The surface that this nanobody covered was a patch of strands and loops on a maltose acetyltransferase from Corynebacterium, where hydrophobic side chains lay among charged ones. The structures and the changes in binding described here all came from calculation, and none was measured.

The target sequence: MIASAGWEIAHPIVVGKQAWLGAGVIVLPGVTIGERAVIGAGSVVTHDIPDDTIAYGNPARVIRTANPHTTYEL

The starting nanobody: QVQLAETGGGLVQPGGARTLSCAASESVSSILILGWYRQAPGKPRELVAEIWIYGTENYGDSLKGRFTISRDNAANTVNLQMNNLAPEDTALYYCNAENFYGGRLAEYWGQGTQVTVSS

The predicted pose of the binder on its target:
Amino acid sequence: MIASAGWEIAHPIVVGKQAWLGAGVIVLPGVTIGERAVIGAGSVVTHDIPDDTIAYGNPARVIRTANPHTTYEL
Amino acid sequence: QVQLAETGGGLVQPGGARTLSCAASESVSSILILGWYRQAPGKPRELVAEIWIYGTENYGDSLKGRFTISRDNAANTVNLQMNNLAPEDTALYYCNAENFYGGRLAEYWGQGTQVTVSS
């Protein structure tokens, strides 16, 4: 039987409009990167990244938001 | 390694307007976040406005929509238009850039330009 006859669940990666990914970023299956998000070079993105944020690291974490008074700042 | 130079400060009458300009040593179109902060005597430095690489803008709450940040790619500056100035706007205004350097988000500051709104 061909492999396509088995049920494989695709874990798509979604990259939002105008997202900026630095060199060597690794994005795991199933992750959504938000619109205008910025991912620092060499990051490993294991969870969704919100719109209008900057994330960095392994695992990538949000380190900056467009509004500095958001819950990420706290 | 971004170098920033502010101009446009000075003495302003109450109700007046002024544009601050910040020249950058790197292309302003390639810097992730450009911004203006201010510090009045005895107060902490506070955000006035920032603009992100794709055009998102944030403003400090105390400014009541009187200030507008813009990026001028041709002049390679980030500008702050200040309207309806009041004595409480008297402060040292700093240009700020945030960009990746060595895999981290680094901050760069100008020397500041004084804006004084006379009573």
């Amino acid at each position: 039987m061909i492999a396509s006859a088995g049920w494989e669940i695709a874990h798509p990666i979604v990259v939002g409009k105008q997202a900026w990914l630095g060199a060597g970023v690794i994005v795991l299956p199933g992750v959504t990167i938000g619109e205008r998000a910025v991912i620092g070079a060499g990051s490993v993105v294991t969870h969704d990244i919100p719109d209008d944020t900057i994330a960095y690291g392994n695992p990538a974490r949000v380190i900056r938001t467009a509004n500095p008074h958001t819950t990420y700042e706290l | 390694q971004v170098q920033l130079a502010e101009t446009g400060g000075g003495l302003v009458q109450p109700g007046g307007a002024r544009t601050l300009s910040c020249a950058a040593s790197e292309s302003v179109s390639s810097i992730l976040i450009l911004g203006w902060y201010r510090q009045a005597p005895g107060k902490p430095r506070e955000l006035v406005a920032e603009i992100w690489i794709y055009g998102t803008e944030n403003y400090g709450d105390s400014l009541k929509g009187r200030f507008t940040i813009s990026r001028d790619n041709a002049a390679n500056t980030v500008n702050l238009q200040m309207n309806n100035l009041a004595p409480e706007d008297t402060a040292l205004y700093y240009c700020n850039a945030e960009n990746f350097y060595g895999g981290r988000l680094a901050e760069y500051w100008g020397q500041g330009t004084q804006v004084t709104v006379s009573s």

Residues are numbered sequentially along each chain, without an antibody numbering scheme. At the start, the binder's W52 lay across the target's D52, T53, I54, R64, T65 and A66. The binder's E50 and E98 formed salt bridges with that same R64, while its F100 rested on the target's W20, V38, G40 and I54. Each variant was compared with the parent, meaning the best design up to that point.

The first variant combined E57→I in CDR2 with R104→P in CDR3, where neither original residue had steady contact with the target. It was predicted to bind more tightly and became the parent. The pose shifted: the binder's I57 packed on the target's T71 and E73, and its P104 on the target's Y56. Binder residues 55 and 57 also formed backbone hydrogen bonds with target E73 and T71, respectively. Two idle charges had given way to nonpolar packing, a plausible source of the gain.

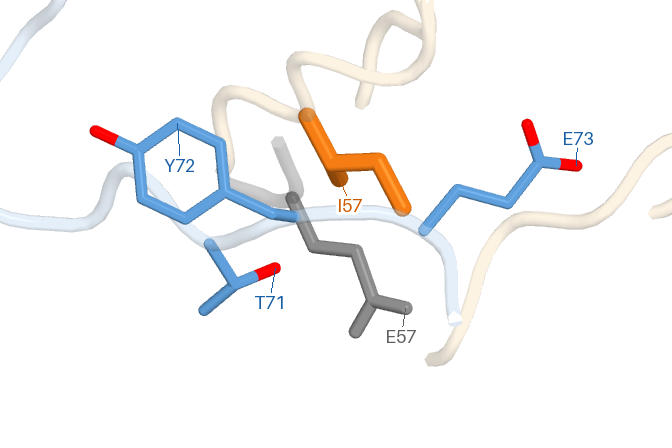
E57→I is shown near target T71, Y72 and E73, with the old side chain gray, the new one orange and target residues blue. These views use one predicted model apiece and draw its polar contacts as dashes; the text counts only contacts that most of the models share.

Next came L32→N and N58→K. The CDR1 leucine had packed on target V38 and I54, and the CDR2 asparagine had hydrogen-bonded to target T70 and the backbone of T65 and N67. The pair was expected to help and was carried forward. Binder N32 now lay against target W20, as did binder I53, while K58 kept the bond to target T65 and packed on A66. Closer cover of the tryptophan may have contributed, but with hydrogen bonds also lost, the contacts offered no clear explanation.

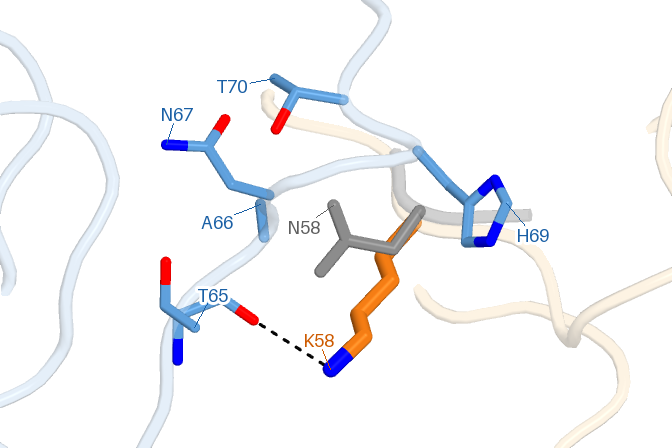
N58→K is shown with target T65, A66, N67, H69 and T70.

Y54→T and T56→V both lay in CDR2. The tyrosine had rested on target Q18, A19 and W20, and the threonine had hydrogen-bonded to target D52 and touched Y72. This variant was predicted to bind far more tightly, and it took over as parent. Binder T54 settled against target A19, W20, R36 and V38, with a hydrogen bond to the R36 backbone. Binder V56 gave up the bond to D52 but packed on target R36, D52 and Y72. Compact, branched side chains probably let the loop sit more snugly, though neither replacement could be credited alone.

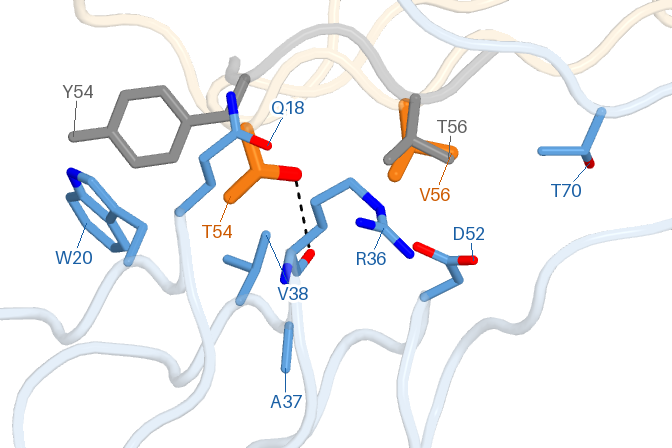
Y54→T and T56→V are shown among target Q18, W20, R36, V38 and D52.

Two glycines were then replaced, G55→L and G103→N. The former had a backbone hydrogen bond to target E73, and the latter only grazed target Y56. Weaker binding was predicted, so the parent stayed. Binder L55 kept the bond and added packing on E73, but N103 found no steady partner, and binder V56 lost touch with target D52. The loops may have needed backbone shapes that glycine adopts most easily.

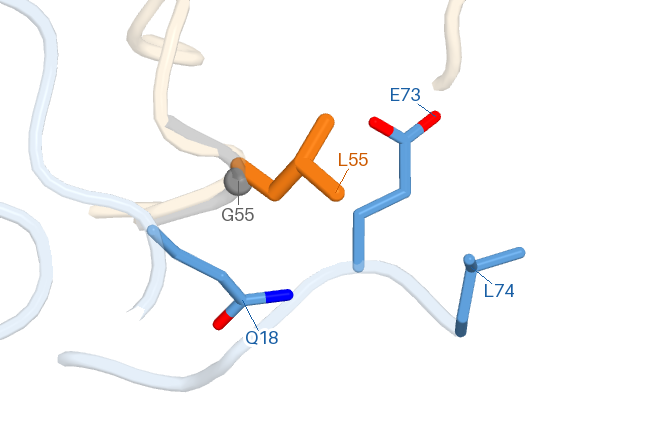
G55→L is shown beside target Q18, E73 and L74.

Y59→V came with G103→S. The CDR2 tyrosine had packed on target T71 and used its backbone to bond to target N67 and H69, while the glycine only brushed target Y56. These replacements were expected to hurt and were dropped. The serine made little difference to the contacts, but the valine merely skimmed N67, and the binder's framework residue D61 lost its packing on target H69. The ring had probably helped hold this stretch of the target against the binder.

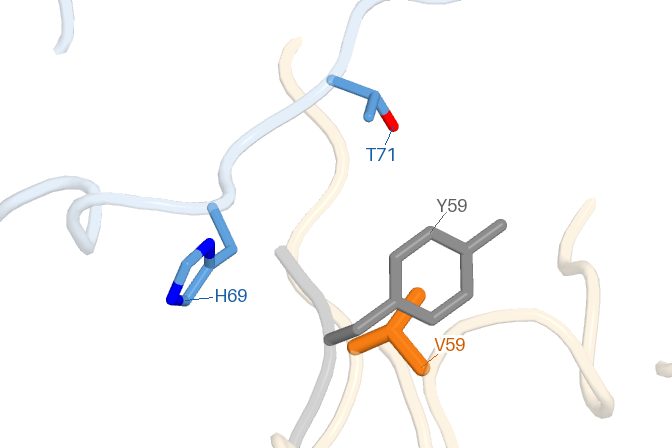
Y59→V is shown with target H69 and T71.

In CDR1, N32→F and I33→F replaced residues that had touched target W20 and target I54 and R64, respectively. The prediction was for much weaker binding. Both rings found partners, F32 on target W20 and V38 and F33 on the isoleucine's old ones. However, binder T54 lost its hydrogen bond to target R36, and binder V56 and K58 each lost a packing contact. Extra bulk in CDR1 may have levered CDR2 out of place.

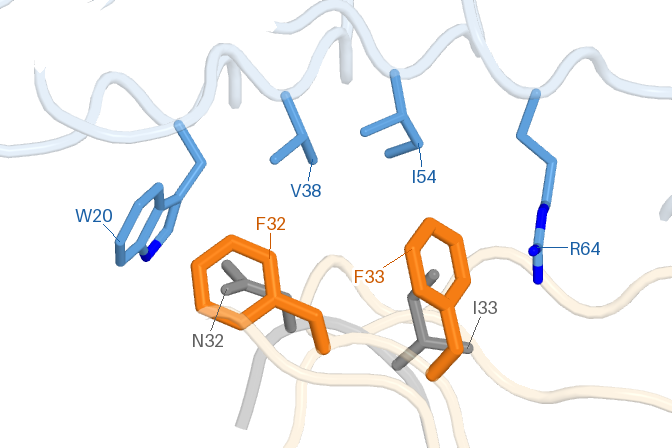
N32→F and I33→F are shown against target W20, V38, I54 and R64.

Another variant paired T54→E with P104→L. The threonine had nestled among target A19, W20, R36 and V38, and the proline had packed on target Y56. This was expected to hurt badly. No reliable pose emerged, so there were no new contacts to read. A long, charged side chain might have fitted the threonine's niche poorly, and leucine would have removed proline's restraint on CDR3.

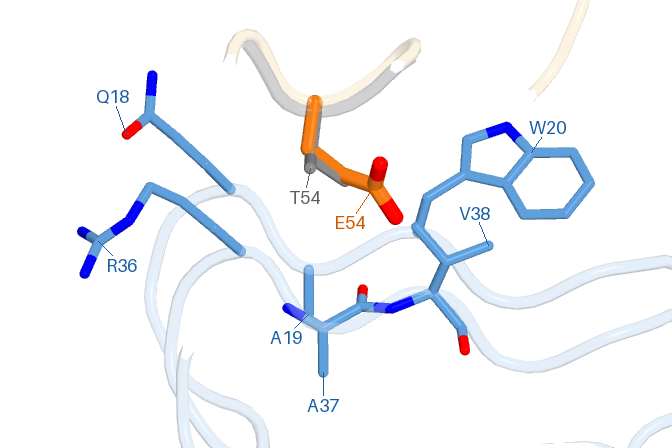
T54→E, laid onto the parent's pose, is shown near target A19, W20, R36 and V38.

I33→W and V56→E altered an isoleucine that had lain on target I54 and R64 and a valine that had lain on target R36, D52 and Y72. The variant was predicted to bind far more weakly. Its placement on the target was again uncertain. Tryptophan may have been too large, and glutamate would have brought a negative charge close to target D52.

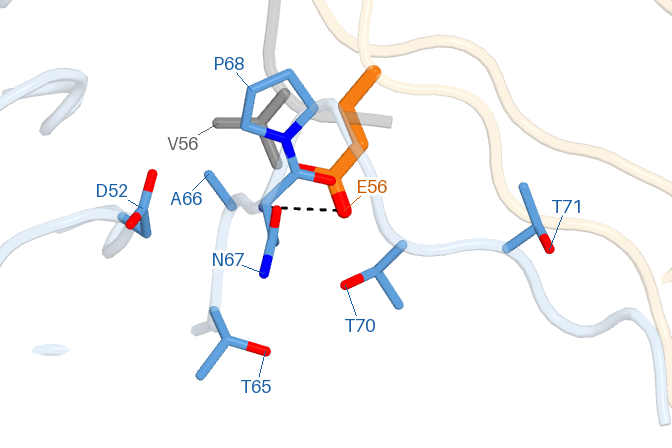
V56→E is shown with target D52, T65, A66, T70 and T71.

I33→D and G102→D introduced two acids, one for the isoleucine on target I54 and R64, the other for a glycine that just reached target A41 and Y56. A large loss of binding was predicted. Binder D33 formed a salt bridge with target R64, but binder E50 lost its own, and D102 hardly engaged the target. The new acid seemed to compete for an arginine that already had partners, while giving up hydrophobic cover of target I54.

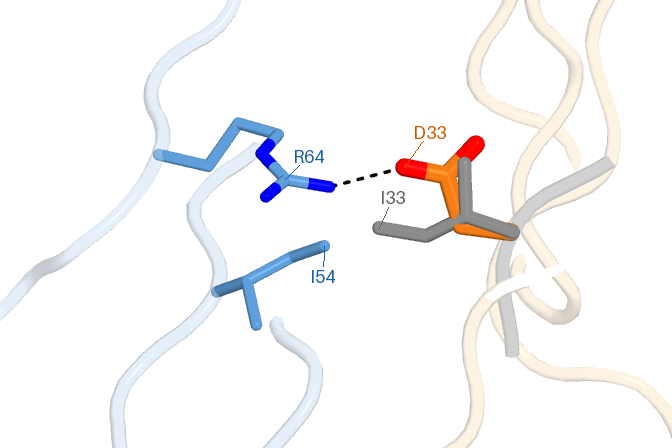
I33→D is shown next to target I54 and R64.

With T54→W and G55→N, the changes fell on the threonine bonded to the target's R36 backbone and the glycine bonded to its E73. The pair was expected to hurt severely. Binder W54 packed on target Q18 and bonded to its backbone, leaving the threonine's niche. N55 still bonded to target E73, but binder I51 and I57 no longer packed there. The indole was probably too big for the niche and disturbed the loop around it.

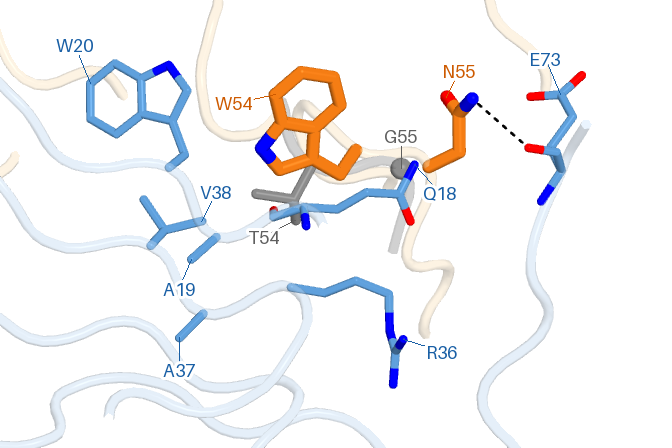
T54→W and G55→N are shown with target Q18, W20, R36, V38 and E73.

E50→N and V56→F replaced one of target R64's salt-bridge partners and the valine on target R36, D52 and Y72. Predicted binding fell sharply. Binder N50 had no lasting contact, F56 lay on target D52 and A66 instead, and binder I33 came away from R64. Either the missing charge or the oversized ring could have been responsible.

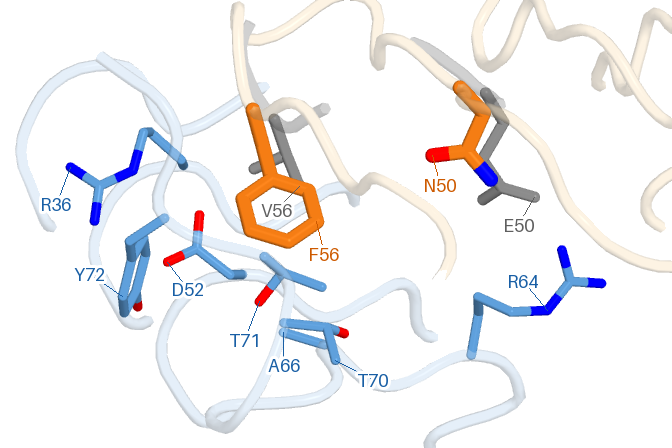
E50→N and V56→F are shown among target R36, D52, R64, A66 and Y72.

I33→V and V56→T trimmed the isoleucine on target I54 and R64 and restored a hydroxyl where valine had met target R36, D52 and Y72. Predicted binding was essentially unchanged, and the parent was retained. Binder V33 only just reached its partners, while T56 regained the hydrogen bond to target D52. That bond may have offset the lost packing, or both replacements may simply have been mild.

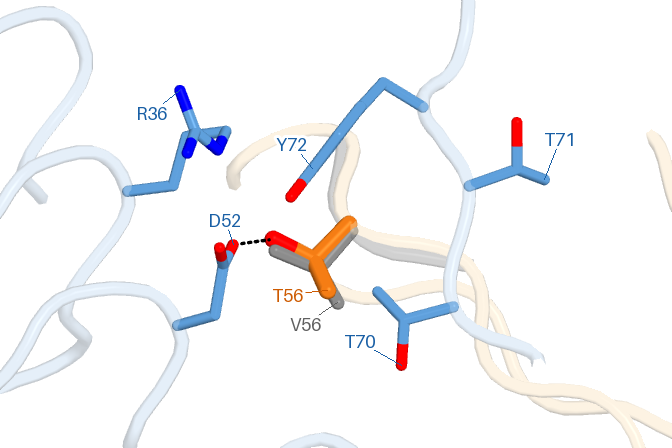
V56→T is shown with target R36, D52, T70, T71 and Y72.

I33→T and I57→H exchanged two isoleucines, the first packed on target I54 and R64 and the second on target T71 and E73. The variant was predicted to bind more weakly. Binder T33 made only glancing contact. H57 kept its backbone bond to target T71 but no longer packed on it, and neither did binder Y59. Thinner hydrophobic contact at both sites was a likely cause.

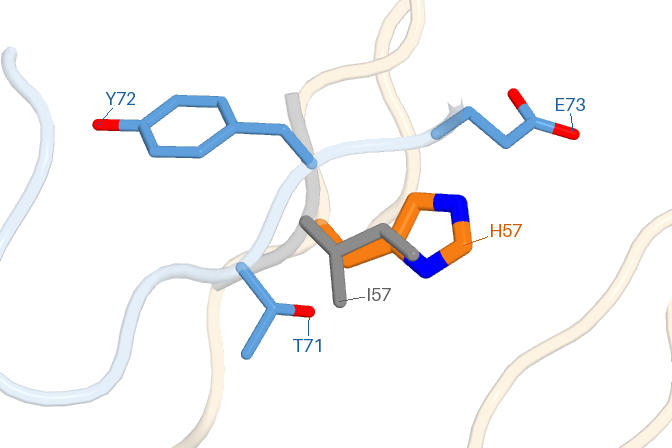
I57→H is shown beside target T71, Y72 and E73.

I57→Y and G102→N followed, replacing the isoleucine on target T71 and E73 and the glycine at the edge of target A41 and Y56. Together they were expected to hurt a great deal. Binder Y57 actually added packing on target Y72 and a hydrogen bond to E73, while N102 did little. Elsewhere, binder I33, I51 and T54 lost packing on target R64, E73 and V38, respectively. The local gain may have come at the expense of the wider fit.

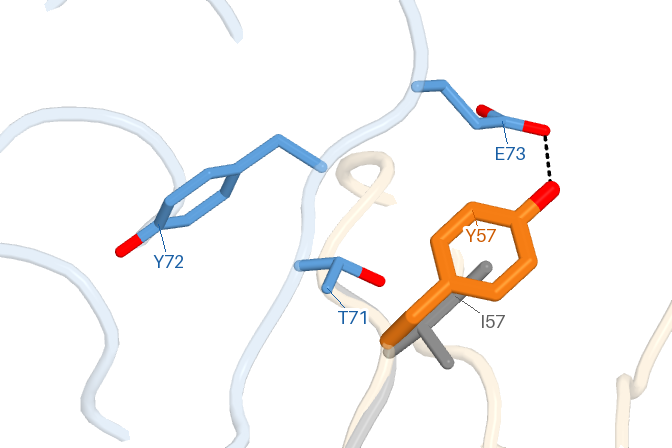
I57→Y is shown against target T71, Y72 and E73.

V56→T returned, this time with P104→E. The valine had touched target R36, D52 and Y72, and the proline target Y56. Binding was predicted to weaken. Binder T56 again bonded to target D52, but E104 scarcely reached the tyrosine. Because the threonine had been tolerated alongside I33→V, suspicion fell mainly on the loss of the proline and its packing.

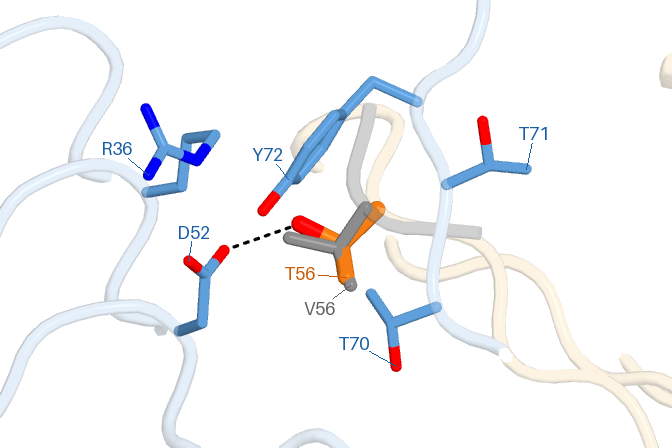
V56→T is shown near target R36, D52 and Y72.

I51→N and F100→Y added polar groups where isoleucine had packed on target E73 and phenylalanine on target G40, I54 and Y56. These replacements were expected to hurt. Binder N51 hydrogen-bonded to target E73, and Y100 traded target Y56 for I63 and a backbone bond to A41. Meanwhile, binder I33, W52 and T54 each lost a packing contact, which the new bonds apparently failed to repay.

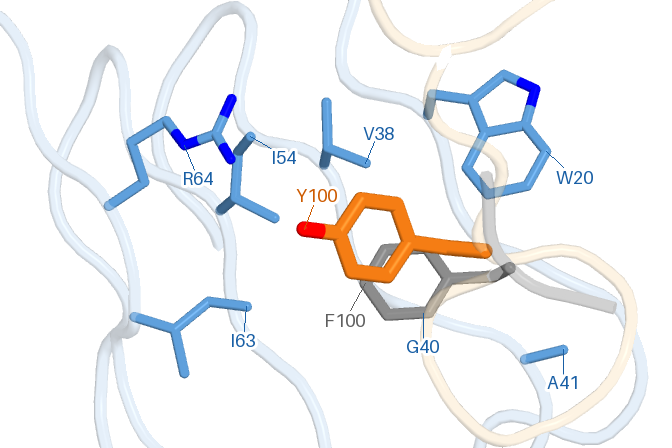
F100→Y is shown among target W20, V38, G40, A41, I54 and I63.

The best design overall was therefore the third variant, carrying L32→N, Y54→T, T56→V, E57→I, N58→K and R104→P. Its modelled interface was confident, and it was predicted to bind far more tightly than the starting nanobody.

The final sequence: QVQLAETGGGLVQPGGARTLSCAASESVSSINILGWYRQAPGKPRELVAEIWITGVIKYGDSLKGRFTISRDNAANTVNLQMNNLAPEDTALYYCNAENFYGGPLAEYWGQGTQVTVSS

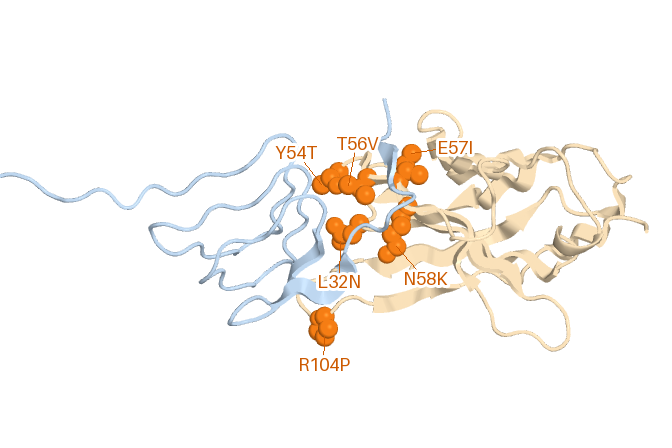
The final complex is shown with the target pale blue, the binder pale orange and side chains that differ from the start as orange spheres.

The predictions favored a binder anchored through CDR2: a small threonine at 54 beside target W20, R36 and V38, glycine at 55, and valine or perhaps threonine at 56 by target D52. Binder I57 and Y59 supplied packing and backbone bonds along the target's N67 to E73 stretch. Around target I54 and R64, the favored arrangement was a medium aliphatic residue at binder position 33, with E50 and E98 holding the arginine, and W52 lying across both, although W52 and E98 were never varied. In CDR3, binder F100 and P104 covered target Y56.

Since replacements always came in pairs, these preferences remained inferences. The predictions argued against large rings at binder positions 33, 54, 56 and 57, added acids at 33, 54, 56 and 104, and side chains on the glycines at 55, 102 and 103. On this surface, a new hydrogen bond or salt bridge seldom appeared to be worth disturbing the close packing around it.